The starting design, a 118-residue nanobody, sat against the bacterial UPF0235 protein DRQ02_01205 using all three CDRs and part of its framework. All structures and binding effects described here were predicted by computation and are not experimental findings.

Target sequence: MSKISVRVYPNASKDEILGFDGRGRLKVSVCVPPVKGAANKHLIKLLAKRLGIAKSQISILSGEKSRDKLIEISEIAESPADLLKEKSP

Starting nanobody: QVQLQESGGGLVQAGGSLRLSCAGSGRFDNVYLTAWFRQAPGKEREFVSSINTILDKLVYRDSVKGRFTIARDNAANAVYLQMNSLKPEDTAVYYCAARGLVPPDVYWGQGTQVTVSS

Co-folded model of the target and the binder:
Amino acid sequence: MSKISVRVYPNASKDEILGFDGRGRLKVSVCVPPVKGAANKHLIKLLAKRLGIAKSQISILSGEKSRDKLIEISEIAESPADLLKEKSP
Amino acid sequence: QVQLQESGGGLVQAGGSLRLSCAGSGRFDNVYLTAWFRQAPGKEREFVSSINTILDKLVYRDSVKGRFTIARDNAANAVYLQMNSLKPEDTAVYYCAARGLVPPDVYWGQGTQVTVSS
């Protein structure tokens, strides 16, 4: 089980991961209002896409109703080679 | 946003050791997956090892398990491949590749030659 801290910025122009801040939080914008559940669904979808894992592997441990969230990711087998395919030399 | 530079390759006798380094610059702090690939002359590029720092997972090609160790040094913005008990079949150009959380999200280095003589 792996955990990451996330800071969510709602009402953005698009869903995107903005990178880590200097304190280890992953900054994420979502293109929806800060309505309960909507931002969380967009966050989970985006993380799953970027990490190459299923949405069911991602859960919110704390901060469900907060912009500061603790996210848990369950460990499963992955294909590292497939995640790197798009931009080989 | 991220540039990768491999180093540490060279000529070594069978049974010897080398340590490859993959130095990252730019937004390397957003890289969560780094892998080593290798390509021998006339062969397809093949996966060697990877480290995923979000999933806390290391993966090794079966033929290198127990001989090669991958590690990441966040302070140095680098990933290392320690290669022990080298065999002539390990001879190849070794490439570092990385995937970050922020697009463009896949990066490749230029390669470093490893030659293992018998």

Residues were numbered sequentially along each chain, not by an antibody scheme. The binder's Leu33, Phe37, Phe47, Val59 and Ala97 covered a nonpolar helical patch formed by target Pro80, Ala81, Leu83 and Leu84. CDR2 hydrogen-bonded to target Ser2, Ile76 and Glu78, while CDR3 engaged target Arg50 and set Leu101 against target Ile17, Phe20 and Leu26.

Following A35N and I54F, the complex showed impaired predicted binding. Binder Ala35 had grazed target Leu84, and Ile54 had rested on target Leu51 with its backbone bonded to Ser2. The mutant could not be placed reliably, so neither substitution could be singled out.

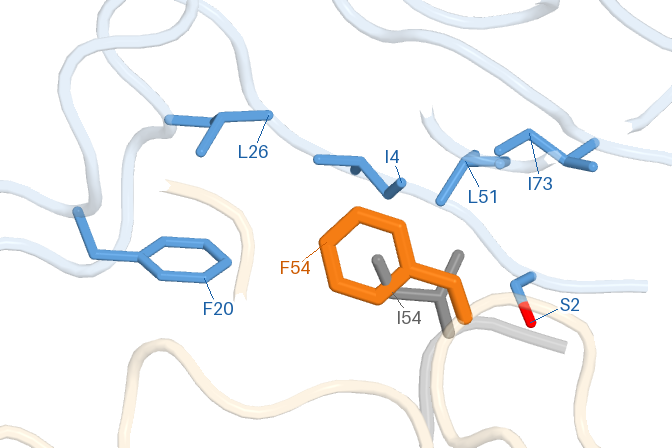
I54F near target Ser2, Phe20 and Leu51, with the old side chain gray, the new one orange and target residues blue. Throughout, dashed lines are the polar contacts of just the one model drawn; only those that persist from model to model count as bonds in the text.

Carrying P103V in CDR3, the nanobody was predicted to bind more strongly than the start and became the incumbent. Pro103 had lain against target Arg50, whereas valine made no lasting contact. Instead, binder Pro104 met Arg50 and the Val102 backbone bonded to it. Removing proline perhaps let the loop settle better, outweighing lost contacts with target Phe20, Pro80 and Ser2.

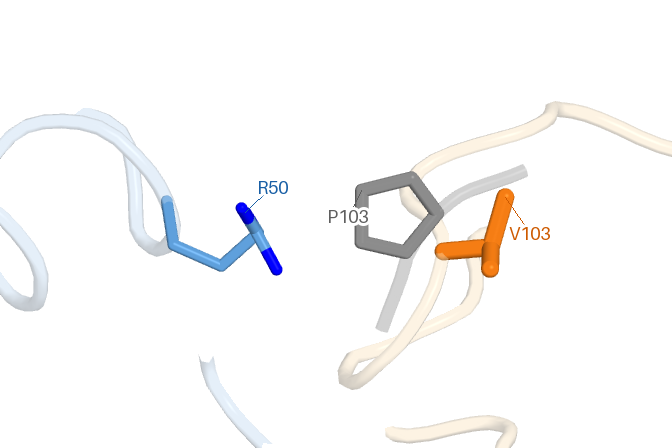
P103V beside target Arg50.

Y32V, D56P and P104V were expected to render the binder far less potent at binding than the incumbent. No dependable pose emerged. Valine could not supply the hydrogen bond from the Tyr32 side chain to the target Arg50 backbone, although replacing Pro104, also against Arg50, or stiffening CDR2 at the peripheral Asp56 may have contributed.

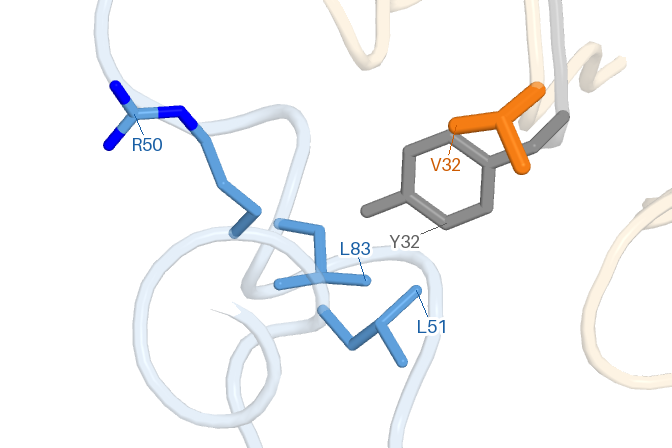
Y32V with target Arg50, Leu51 and Leu83.

The mutant L101Y, P104D, V106K gave a predicted loss of affinity. Tyr101 kept target Ile17 but traded Phe20 and Leu26 for Gly19, suggesting that the ring fitted the hydrophobic site poorly. Also in CDR3, Asp104 only brushed target Arg50 despite their opposite charges, and Lys106 retained target Leu84 but not Glu86.

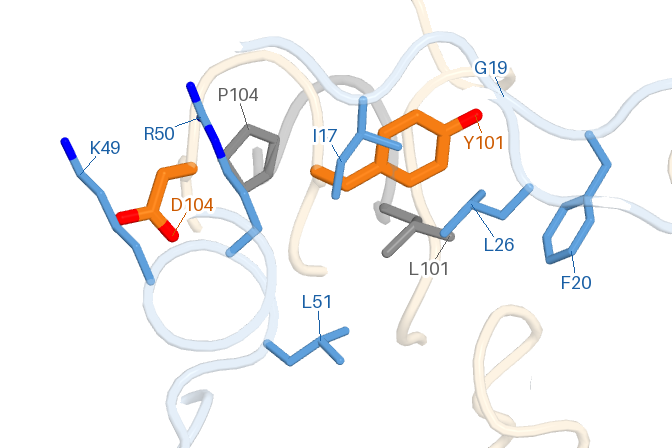
L101Y and P104D with target Ile17, Gly19, Phe20, Leu26 and Arg50.

Following L101R alone, modelled binding was severely impaired, and no convincing complex formed. Leucine had nestled among target Ile17, Phe20 and Leu26, nonpolar residues that presumably could not compensate for stripping water from a charged side chain.

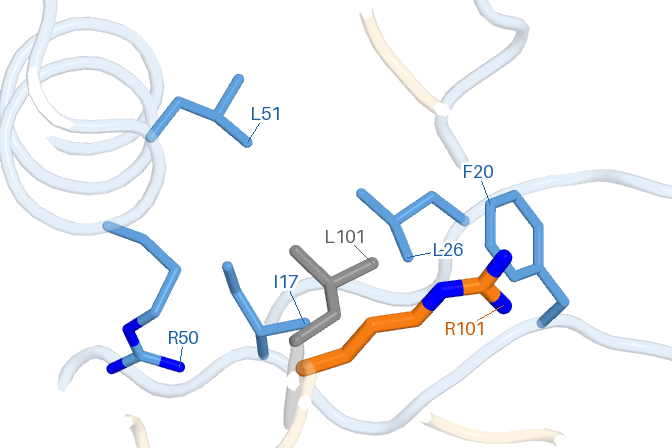
L101R laid onto the earlier design's pose, near target Ile17, Phe20 and Leu26.

Carrying K57R and V103G, the nanobody was computed to be a weaker binder than the incumbent. Arg57 in CDR2, like the lysine, only skimmed the target loop around Glu78. Gly103 gained a backbone hydrogen bond to target Arg50, but binder Leu101 left target Ile17 and Leu26, and Val102 also left Ile17. That lost hydrophobic contact plausibly outweighed the new bond.

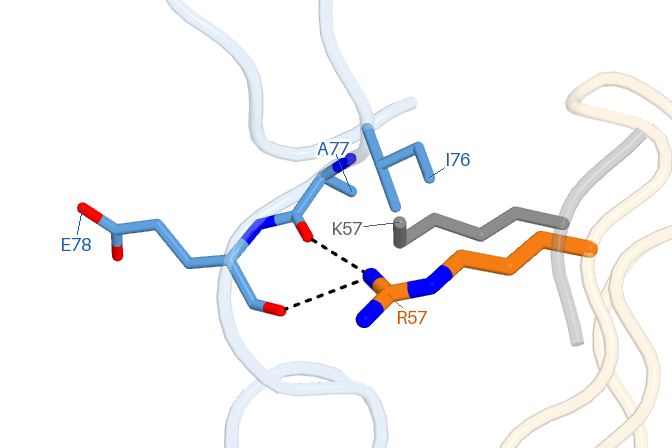
K57R beside target Ile76, Ala77 and Glu78.

K57R, V103G and P104G were predicted to make binding more potent, and this mutant became the incumbent. Arg57 now formed a salt bridge with target Glu78, binder Leu55 regained its bond to target Ser2, and binder Leu33 returned to target Pro80. Both glycines touched target Arg50 only lightly. P104G alone distinguished this mutant from the previous one, so it tipped the balance in this background, possibly by relaxing CDR3.

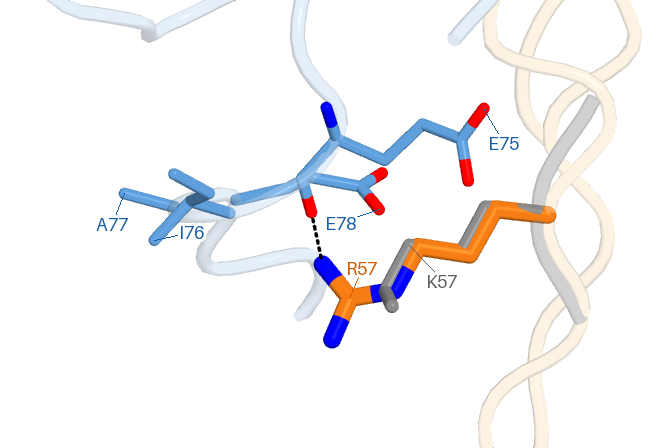
K57R with target Glu75, Ile76, Ala77 and Glu78.

For the mutant N52K, V102Y, predicted affinity fell steeply. Binder Asn52 had hydrogen-bonded to target Glu78, and Val102 had leaned on target Ile17 and Leu18. Either larger replacement might have crowded its site, but without a trustworthy pose the cause stayed open.

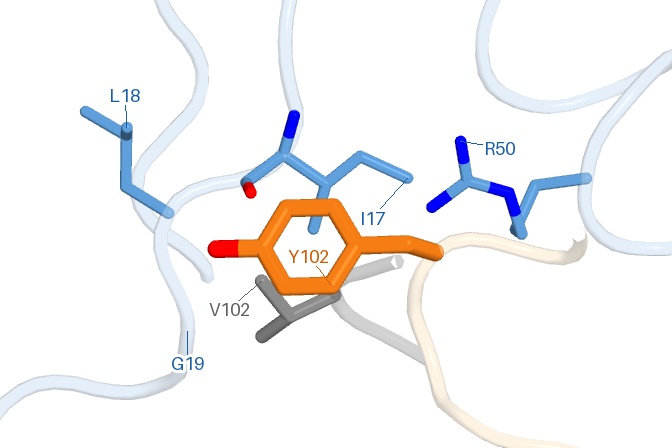
V102Y laid onto the earlier design's pose, near target Ile17, Leu18 and Gly19.

Following L55H, A98I and G104E, the complex showed greatly impaired computed binding and had no well-defined arrangement. Binder Leu55 had lain along target Ile73 and Glu78, while Ala98 and Gly104 had scarcely reached the target. A more polar residue beside Ile73 and added bulk in CDR3 were both possible causes.

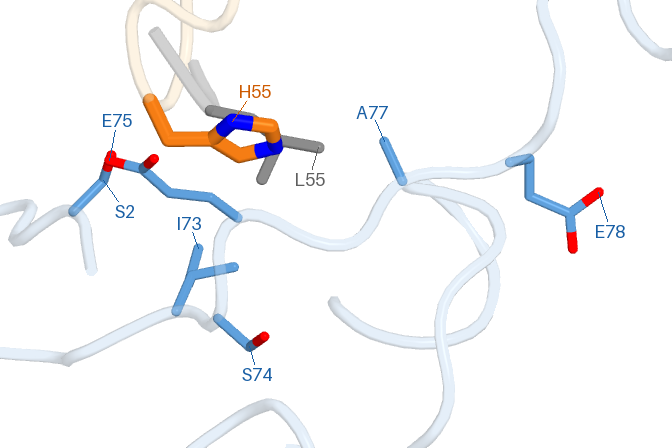
L55H near target Ser2, Ile73 and Glu78.

Carrying A35L and S50Y, the nanobody was predicted to be a far weaker binder. Leu35 grazed target Leu83 instead of Leu84, and Tyr50 added Leu83 to serine's contact with target Pro80. However, binder Leu33 lost target Leu84, and Asn52 and Leu55 lost their hold on target Glu78, as though the larger side chains had displaced their neighbours.

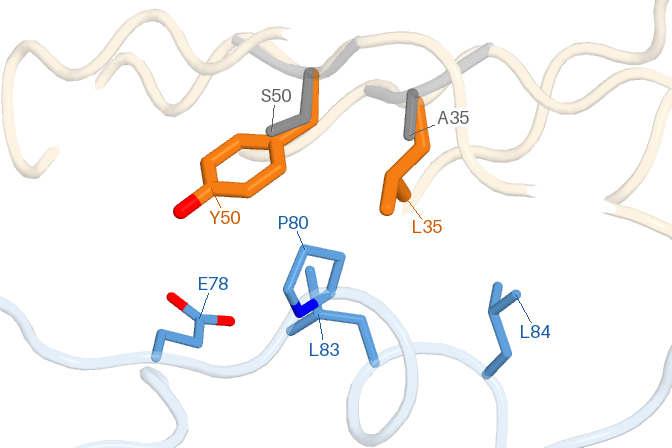
S50Y and A35L with target Glu78, Pro80, Leu83 and Leu84.

Y32F, L55I and G104F were expected to leave the binder much less potent at binding. Phe32 still met target Leu51 but lacked the hydroxyl to bond with the Arg50 backbone. Ile55 kept target Ser2 and Ile73 but lost Glu78, whose bond to binder Asn52 also disappeared. Closer contact between Phe104 and target Arg50 evidently did not compensate.

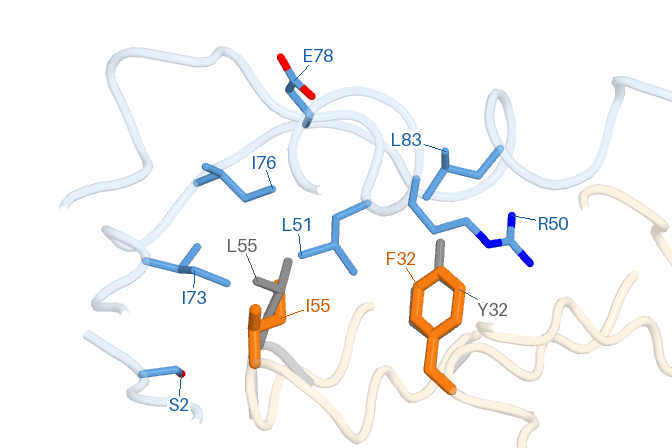
L55I and Y32F with target Ser2, Arg50, Leu51, Ile73 and Glu78.

The mutant L55F, V102W showed a large predicted loss of affinity. Phe55 stayed on target Ile73 but gave up Glu78 and the backbone bond to Ser2, while Trp102 left target Ile17 and Leu18. The whole binder shifted, perhaps to accommodate the rings, costing it the Tyr32 hydrogen bond and part of Leu33's grip on the helical patch.

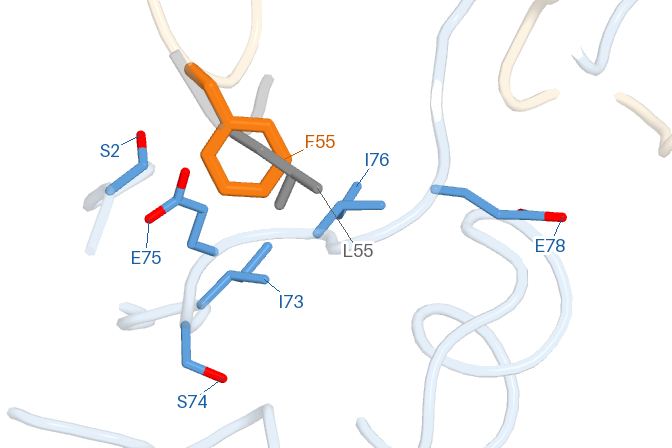
L55F among target Ser2, Ile73, Ile76 and Glu78.

Following Y32Q, I54D and D56F, modelled binding deteriorated sharply, leaving no credible pose. Binder Tyr32 and Ile54 had both covered target Leu51, and Ile54 also Phe20, so polar replacements probably suited this surface badly. The effect of replacing Asp56, which had only brushed target Ser2, could not be separated.

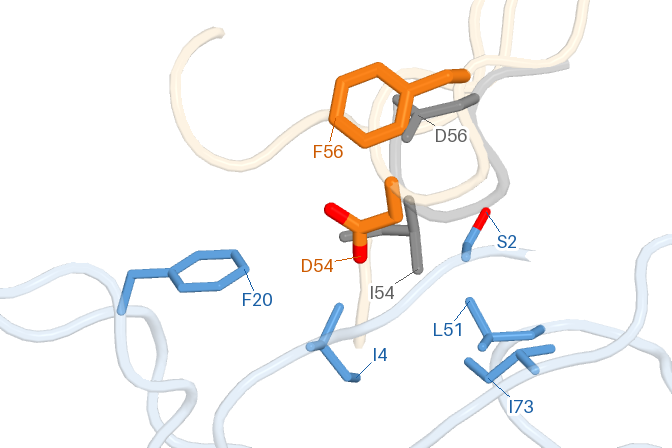
I54D and D56F laid onto the earlier design's pose, near target Ser2, Phe20 and Leu51.

Carrying D29E and L101I, the nanobody was predicted to bind more strongly than the incumbent, which it replaced. Ile101 preserved leucine's contacts with target Ile17, Phe20 and Leu26 and also pressed against Arg50. Glu29 in CDR1 just reached target Phe20, where aspartate had made no stable contact. Binder Asn30 and Arg57 gained hydrogen bonds to the target backbone at Phe20 and Glu78, respectively, although Leu55 lost its bond to Ser2. Neither substitution could be credited alone.

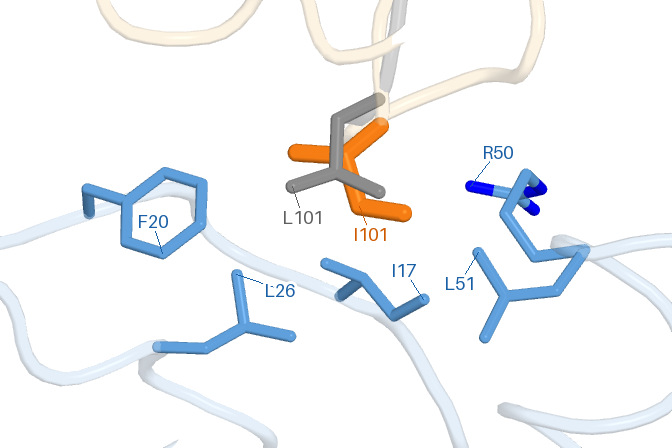
L101I with target Ile17, Phe20, Leu26 and Arg50.

G104E was computed to render binding less potent. Like glycine, glutamate stayed at the margin, forming no salt bridge with target Lys49 or Arg50. Binder Arg99 and Val102 lost hydrogen bonds to Arg50 while Gly103 gained one, suggesting an unfavorable rearrangement of CDR3.

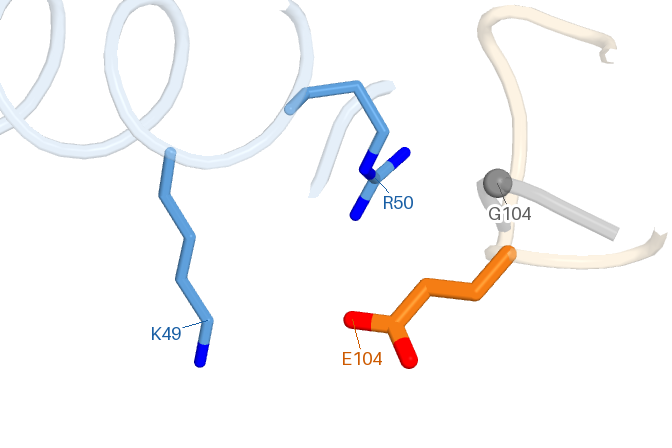
G104E beside target Lys49 and Arg50.

The mutant L55P brought a predicted drop in affinity. Proline kept target Ile73 and Ile76 but exchanged Glu78 for Glu75. The hydrogen bonds from binder Asn52 to target Glu78 and from binder Ile54 to target Ser2 vanished, possibly because the ring constrained the CDR2 backbone.

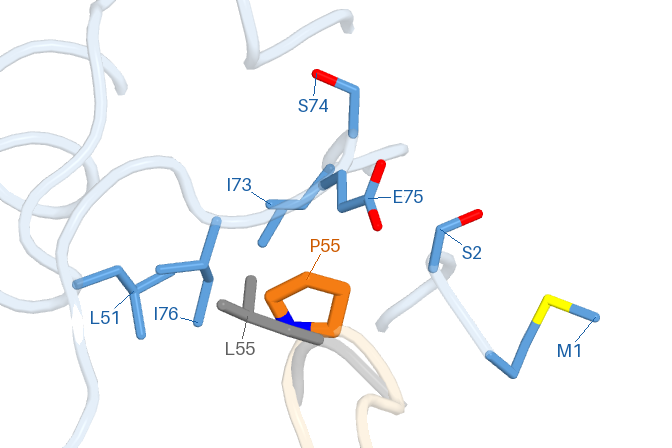
L55P with target Ser2, Ile73, Glu75 and Ile76.

The best design was therefore the D29E, L101I mutant, which also carried K57R, P103G (by way of valine) and P104G. It was predicted to bind far better than the start, through a confidently modelled interface.

Final nanobody: QVQLQESGGGLVQAGGSLRLSCAGSGRFENVYLTAWFRQAPGKEREFVSSINTILDRLVYRDSVKGRFTIARDNAANAVYLQMNSLKPEDTAVYYCAARGIVGGDVYWGQGTQVTVSS

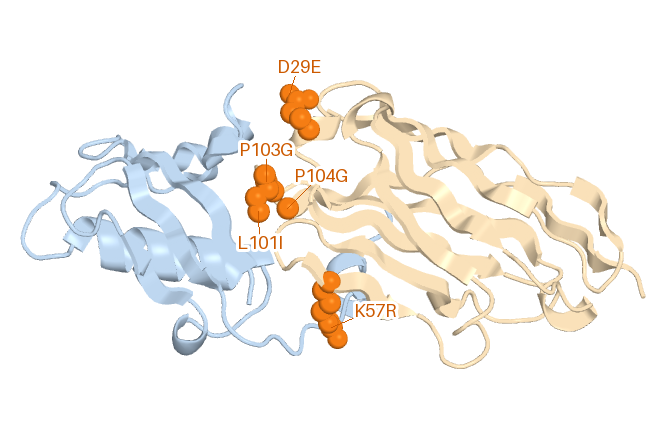
The whole final complex, with the target pale blue, the binder pale orange and side chains that differ from the start as orange spheres.

Overall, the predictions favored a hydrophobic interface edged with hydrogen bonds. Binder Leu33, Phe37 and Phe47 covered the target's helical patch, though they were never varied. Position 101 was best served by an aliphatic side chain against target Ile17, Phe20 and Leu26, and Ile54 and Leu55 suited the surface around target Leu51 and Ile73. The favored polar contacts ran from binder Tyr32, Arg99 and the CDR3 backbone to target Arg50, and from Asn52 and Arg57 to target Glu78, with paired glycines at binder positions 103 and 104. Single substitutions argued against arginine at 101, glutamate at 104 and proline at 55. Less certainly, since they came in combination, the predictions also disfavored replacing Tyr32 or putting aromatic bulk at binder positions 50, 54, 55, 101 and 102.